The starting design is an antibody Fv that sits across a loop and the neighboring helices of its target, a TipAS antibiotic-recognition domain-containing protein from an Actinomycetota bacterium. All structures and binding effects described here are computed, not measured.

Target sequence: MQSNYHSSQYQNNYTKEQNQQFTEQFSLITARFQELMLQGLPPTSEEAQAAVKAQYEFTTQFWQPNKEAFKSLAMTYILPTEYSKFYQKLGDGLGQYVYEAICYWSDNNLN

Starting design, numbered sequentially along each chain: VH: EVQLVESGGGLVQPGGSLRLSCAASEIDISKYAMRWVRQAPGKGLEWVSDITSTGTTKYADSVKGRFSISRDNSKNTMYLQMSDLRAEDTAVYYCARASYRPSEGMGVWGQGTTVTVSS VL: DIQMTQSPASLSASVGDRVTISCQASQDITKDLNWYQHKPGRAPKLLIFDASKLQTGVPSRFSGSGSGTHFTLTISSLQPEDIATYYCLQLYKSPVTFGGGTKVEIK

Folding the sequences together gives this model.
Amino acid sequence: MQSNYHSSQYQNNYTKEQNQQFTEQFSLITARFQELMLQGLPPTSEEAQAAVKAQYEFTTQFWQPNKEAFKSLAMTYILPTEYSKFYQKLGDGLGQYVYEAICYWSDNNLN
Amino acid sequence: EVQLVESGGGLVQPGGSLRLSCAASEIDISKYAMRWVRQAPGKGLEWVSDITSTGTTKYADSVKGRFSISRDNSKNTMYLQMSDLRAEDTAVYYCARASYRPSEGMGVWGQGTTVTVSS
Amino acid sequence: DIQMTQSPASLSASVGDRVTISCQASQDITKDLNWYQHKPGRAPKLLIFDASKLQTGVPSRFSGSGSGTHFTLTISSLQPEDIATYYCLQLYKSPVTFGGGTKVEIK
């Protein structure tokens, strides 16, 4: 499973085992967003914002996005990309949900 | 027309049990979180329990350990199993979809079923 | 839990009057607030979501405003069919919680 946590700004020289661990970590974060969306909690809710913080901290293992960089990463979840296809498989509107959650969090927590 | 219809209310003695049903029509509940809300006589609306489409449950502190929410997607029906009922559980019980988006039925509620707990 | 305080608890107004109902949250809830209309013996009805957005099929005389901790529901010209109890609901943090309600009557 290729995920959108990789960026052109980080080095991709990890072991097979490390990449498997990263994929598992990202999958847990994504499952949390799906759970929150399916509970009917808005992307601006306290729980959704905590999930964004977890995704940000996960992302910083690879590179340090600023506000616009993190929003740009999230835009790939709603554009016709492999990443939006991944989210679509998990549930209608999940890409949009995560995008909105990240945009709100970025506006309030990043420069 | 999308409808949620509650049933199973009635008169029960303290300590008794009752199972409420919420039958859905023209909506596939398997894709949505579902919610129970109640209104005691002379009081406002109070959240009781949620269940997600994947079966994760949450309960209000006032009912935790006594109530159990479940769903049967093949029957398009949600349930609330109530045990160890107390006078303060007397209320009209409503089912609803737990959604933050109106396009996904945020405003769809049932008409309610009445539970009376009386010694 | 987040406490939602509505005021007034009840009000009485004439047909055509402008009515304003307030809802106060115990902490910042952003715009994660809905308004519901509830008439005895009927299902609660969603009026406003995201603090200010009008639900489809709800008359334009209903409007909502606010963010953070203070929110209002306004009925610009009260009609006889608006007799009901109105509730705010926060969705910012689990468990979701309702305000105590505002009963609206016609003089």

Heavy-chain A33 and T52 rest against target Q39, while heavy-chain Y100 covers target G40 through P43 and Y97. Light-chain D32 and L91 flank target P42, with D32 also hydrogen-bonding to target T44 and S45. Light-chain Y92, K93 and S94 follow the target from T44 to E47, and light-chain T30 meets target Y104. Each variant is compared with the baseline, the best design so far.

Heavy-chain S99N/Y100W weakens the modelled interaction. In this CDR-H3 pair, S99 only grazes target G40, but Y100 packs along the loop and bonds to G40 through its backbone. The larger indole may fit poorly, though the variant has no reliable pose to confirm this.

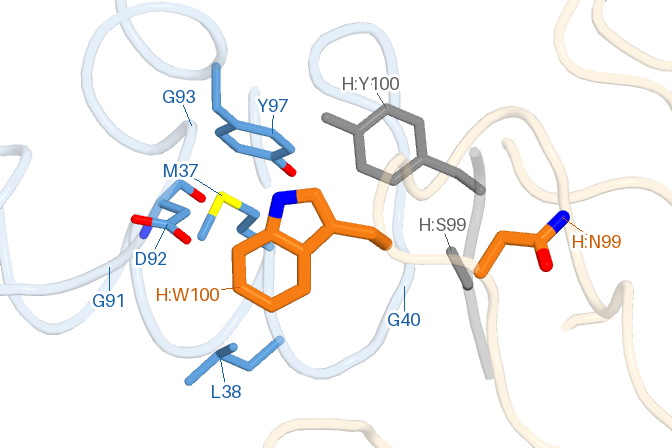
Heavy-chain S99N/Y100W overlaid on the baseline pose near target M37, G40 and Y97, with old side chains gray, new ones orange and target residues blue. Throughout, dashed lines are the polar contacts of just the one model drawn; the discussion ignores those that don't recur across predictions.

With light-chain D32N/L91I, the modelled interaction gets stronger, and this becomes the baseline. The neutral amide keeps the hydrogen bond to target T44 and bonds to the T44 backbone in place of that of S45. I91 packs on target P42 as leucine did, while light-chain S94 loses a bond to target E47. Removing a negative charge may suit this acidic region, but the two effects cannot be separated.

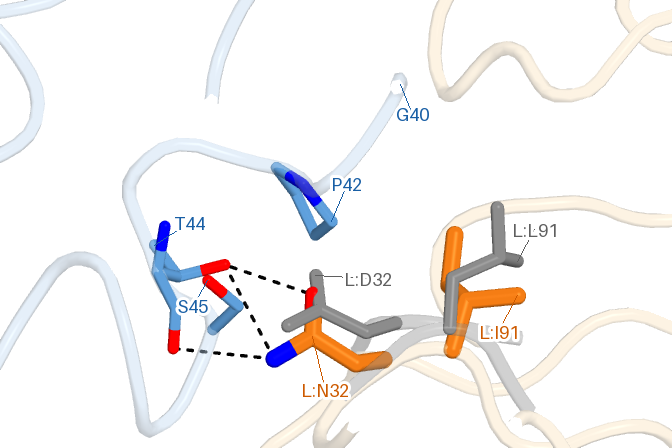
Light-chain D32N/L91I beside target P42, T44 and S45.

Heavy-chain T56K/Y100P leaves the modelled interaction about the same, so the baseline stays. Previously out of contact, position 56 in CDR-H2 forms a salt bridge with target E35. Proline keeps target G40 and Y97 and adds M37, but gives up L41 through P43. Gains and losses may cancel.

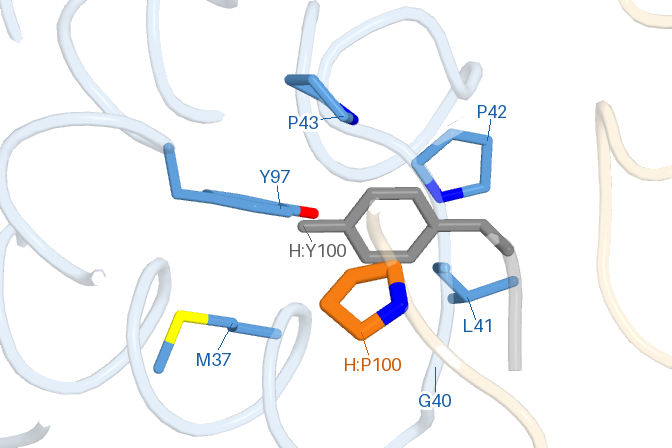
Heavy-chain Y100P with target M37, G40 through P43 and Y97.

Light-chain N32H/I91L makes the modelled interaction much weaker, and its pose is uncertain. Leucine merely restores the starting residue against target P42, so suspicion falls on histidine, whose ring may not reproduce asparagine's two bonds to target T44.

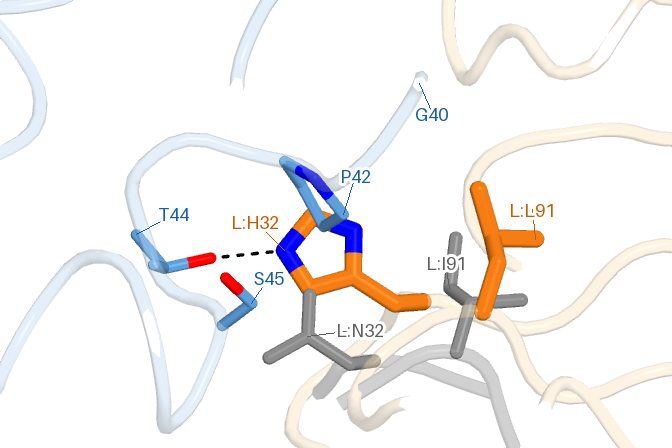
Light-chain N32H/I91L near target P42, T44 and S45.

The heavy-chain A33S/A98V variant strengthens the modelled interaction and is carried forward. In CDR-H1, alanine packs on target Q39 and bonds to target L38 backbone to backbone, whereas serine can reach that backbone with its own hydroxyl. V98, like alanine, only brushes target G40. The added polar group is a plausible but unproven cause.

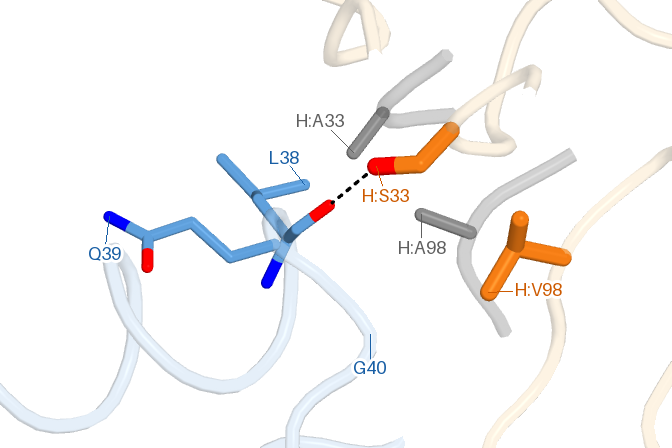
Heavy-chain A33S/A98V facing target L38, Q39 and G40.

At the same positions, heavy-chain S33H/V98L sharply weakens the modelled interaction. No dependable pose emerges. Both side chains grow, which may crowd the close approach to target L38 and G40, and the serine hydroxyl is gone.

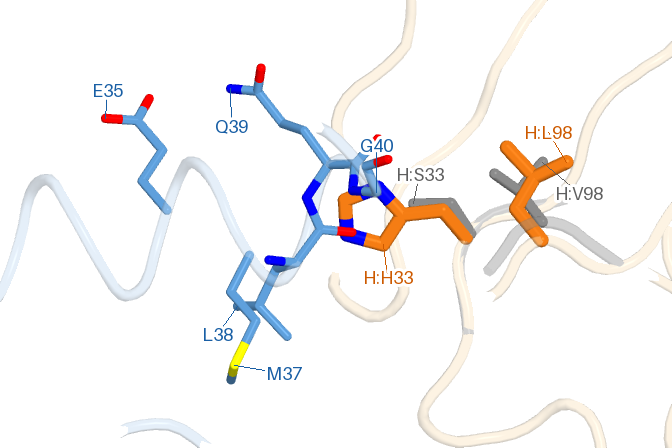
Heavy-chain S33H/V98L overlaid on the baseline pose near target L38, Q39 and G40.

Heavy-chain S33A/light-chain N32D brings little change in the modelled interaction and is not kept. Alanine loses the bond to the target L38 backbone. Aspartate keeps one bond to target T44 and packs on P42, while heavy-chain Y100 regains target L41. These reversions suggest that the earlier gains do not rest on serine and asparagine alone.

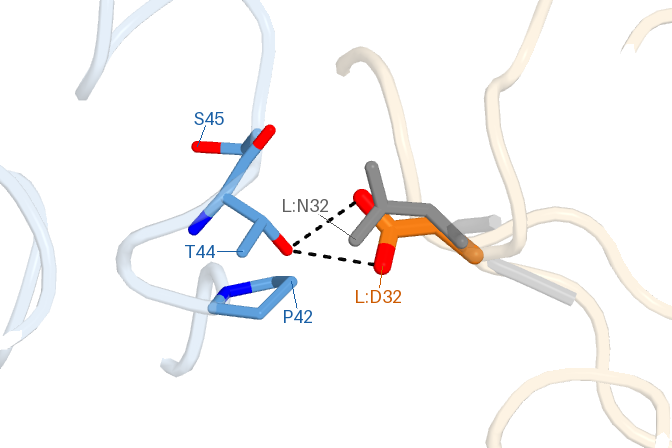
Light-chain N32D beside target P42, T44 and S45.

Under heavy-chain R101Y/light-chain Y92L, the modelled interaction gets far weaker. Heavy-chain 101, formerly skimming target G93, now packs on target Q96 and Y97 and bonds to E100. Leucine, however, loses the tyrosine's packing on target S45 and E46 and its backbone bond to E46. Light-chain N32 and S94 also lose bonds, suggesting that the new contacts cannot offset a loosened light chain.

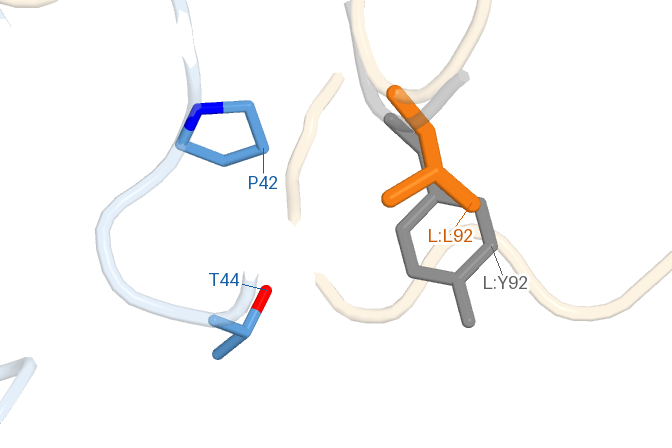
Light-chain Y92L near target P42 and T44, with the old binder laid onto the new pose.

Heavy-chain S53Y/Y100F also leaves the modelled interaction much weaker, with no trustworthy pose. S53 lies just at the edge of target L38, where tyrosine could be too bulky. Phenylalanine retains the ring that packs on the target loop and removes only a hydroxyl, but its share of the loss is unknown.

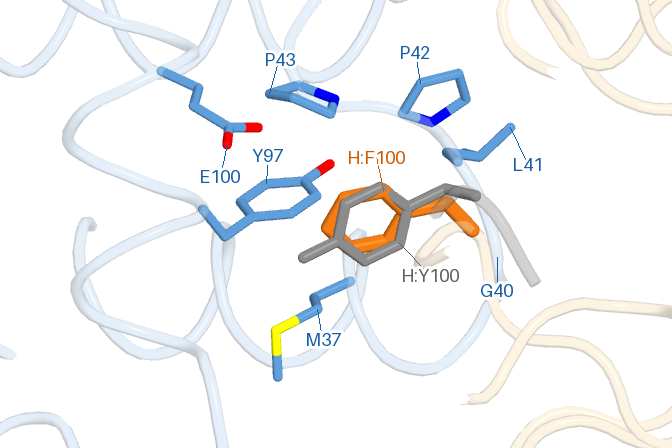
Heavy-chain Y100F with target M37, G40 through P43 and Y97.

Light-chain N32T/Y92W gives a weaker modelled interaction. Tryptophan preserves the packing on target S45 and E46 and the backbone bond to E46. Threonine touches target P42 but makes neither bond to T44, which makes it the likelier liability.

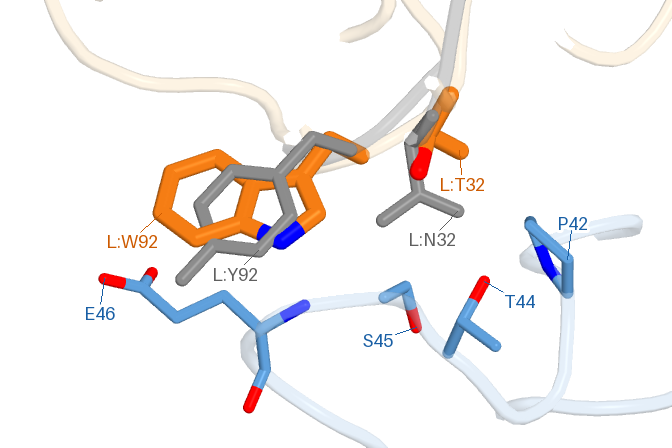
Light-chain N32T/Y92W along target P42, T44, S45 and E46.

With light-chain N32F/Y92F, the modelled interaction weakens greatly and the binder cannot be placed with confidence. Position 92 stays aromatic, but phenylalanine at 32 adds bulk and has no polar group to offer target T44.

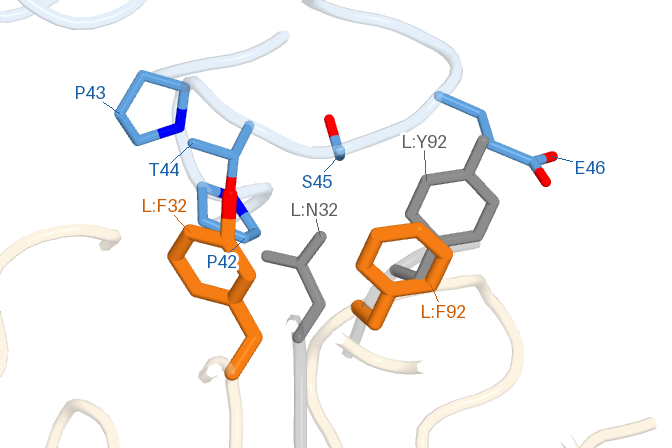
Light-chain N32F/Y92F along target P42 through E46.

Light-chain N32H/S94K produces a much weaker modelled interaction. Lysine might seem a natural partner for target E47, but the baseline contact there uses the backbone of S94. With histidine also replacing the partner of target T44, and no reliable pose, neither mutation can be singled out.

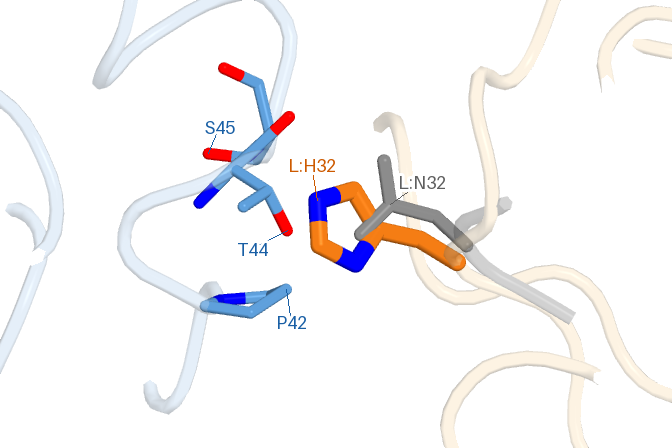
Light-chain N32H overlaid on the baseline pose near target P42, T44 and S45.

For heavy-chain Y100E/light-chain N32P, the modelled interaction is far weaker. Glutamate makes no lasting contact where tyrosine covered target M37, G40, P42, P43 and Y97, a largely nonpolar patch likely to disfavor charge. Proline rests on target P42 but cannot donate a hydrogen bond to T44.

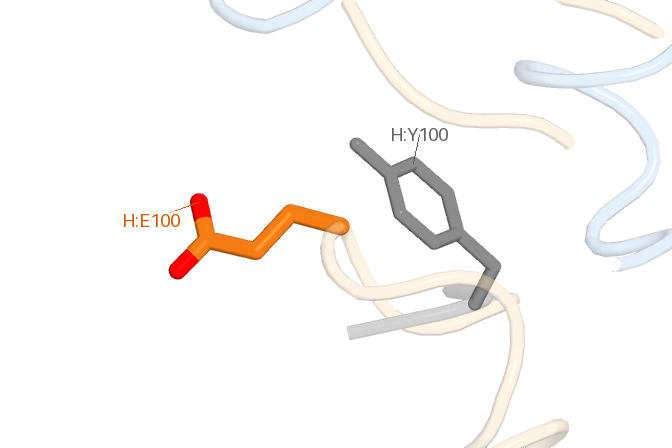
Heavy-chain Y100E, with the old binder laid onto the new pose and no target residue close enough to draw.

Heavy-chain V98K/light-chain S94D weakens the modelled interaction severely, leaving the pose in doubt. A long, charged lysine replaces the small valine beside target G40, and aspartate puts a negative charge next to target E47. Crowding and repulsion are both plausible.

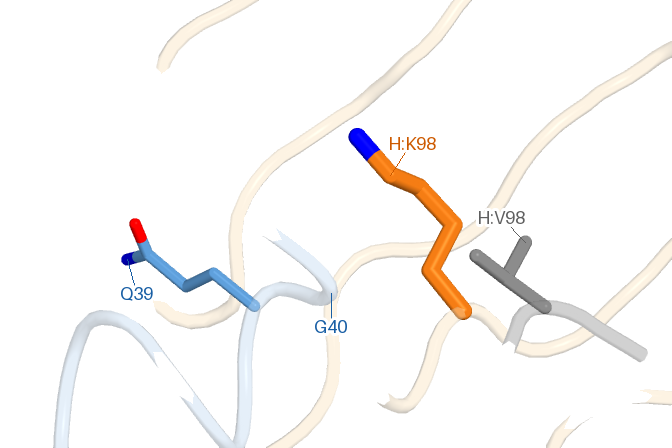
Heavy-chain V98K near target Q39 and G40.

Light-chain T30I/V96I makes the modelled interaction much stronger and becomes the baseline. Threonine at 30 in CDR-L1 only grazes target Y104, while isoleucine packs against it, a good match of nonpolar surfaces. In CDR-L3, position 96 goes from no steady contact to lightly touching target L41. Heavy-chain R35 gains a bond to the target Q39 backbone, and heavy-chain T54 and T56 bond to target E35, so the whole Fv may settle differently.

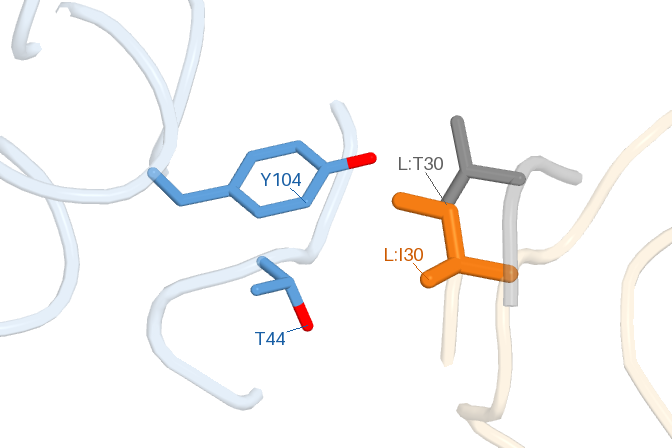
Light-chain T30I with target T44 and Y104.

Heavy-chain S103I/light-chain N32H yields a weaker modelled interaction. Isoleucine brings a previously uninvolved position onto target P42. Histidine still packs on P42 and keeps one bond to target T44, but loses the bond to its backbone, which may outweigh the added packing.

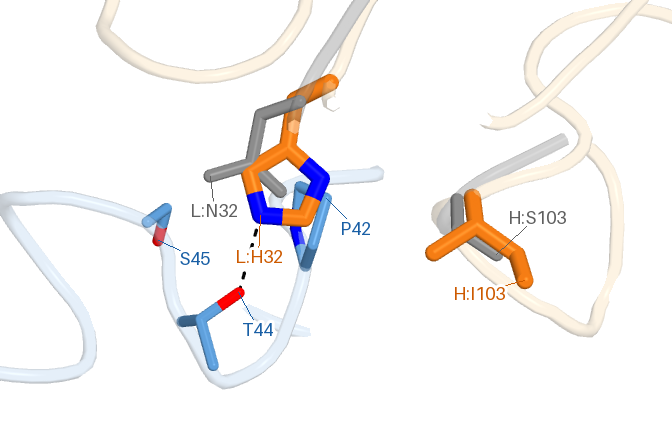
Heavy-chain S103I and light-chain N32H around target P42, T44 and S45.

With heavy-chain I29L/S99R, the modelled interaction gets weaker. Neither position contacts the target steadily before or after. Heavy-chain P102 loses target Y97 while heavy-chain T54 and Y100 gain packing, so the contacts offer no clear explanation.

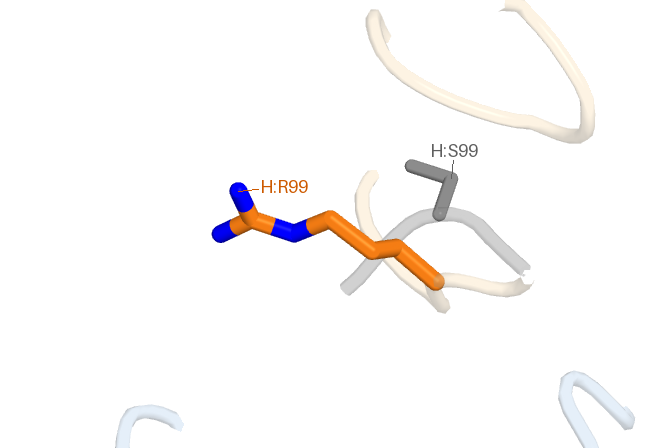
Heavy-chain S99R, with no target residue close enough to draw.

The best design overall carries heavy-chain A33S/A98V and light-chain T30I/D32N/L91I/V96I. Its modelled interaction is far stronger than the starting design's, and its interface is predicted with confidence.

Final design: VH: EVQLVESGGGLVQPGGSLRLSCAASEIDISKYSMRWVRQAPGKGLEWVSDITSTGTTKYADSVKGRFSISRDNSKNTMYLQMSDLRAEDTAVYYCARVSYRPSEGMGVWGQGTTVTVSS VL: DIQMTQSPASLSASVGDRVTISCQASQDIIKNLNWYQHKPGRAPKLLIFDASKLQTGVPSRFSGSGSGTHFTLTISSLQPEDIATYYCLQIYKSPITFGGGTKVEIK

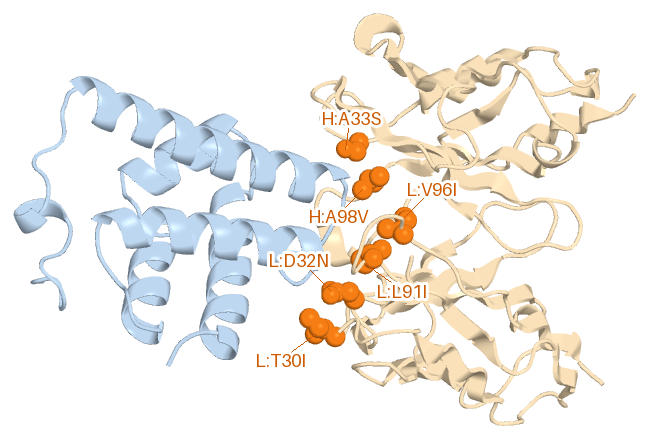
The final complex, with the target pale blue, the binder pale orange and side chains that differ from the start as orange spheres.

The predictions favor a binder that combines nonpolar packing on the target loop with hydrogen bonds on either side, although paired mutations leave individual contributions uncertain. On the light chain, that means isoleucine at 30 against target Y104, isoleucine at 91 against target P42, and asparagine, or possibly aspartate, at 32 for target T44. An aromatic residue at light-chain 92 lies along target S45 and E46, with light-chain K93 pairing with E46 and light-chain S94 bonding to E47.

On the heavy chain, the predictions favor a small residue at 33 near the target L38 backbone and a compact valine at 98. Heavy-chain R35, T54 and T56 supply hydrogen bonds to target Q39 and E35, while heavy-chain T52 packs on target L38 and heavy-chain P102 on target G40, P42 and Y97. The modelled results argue against rings or threonine at light-chain 32, leucine at light-chain 92, extra bulk at heavy-chain 33, 53 or 98, and negative charge at heavy-chain 100 or light-chain 94.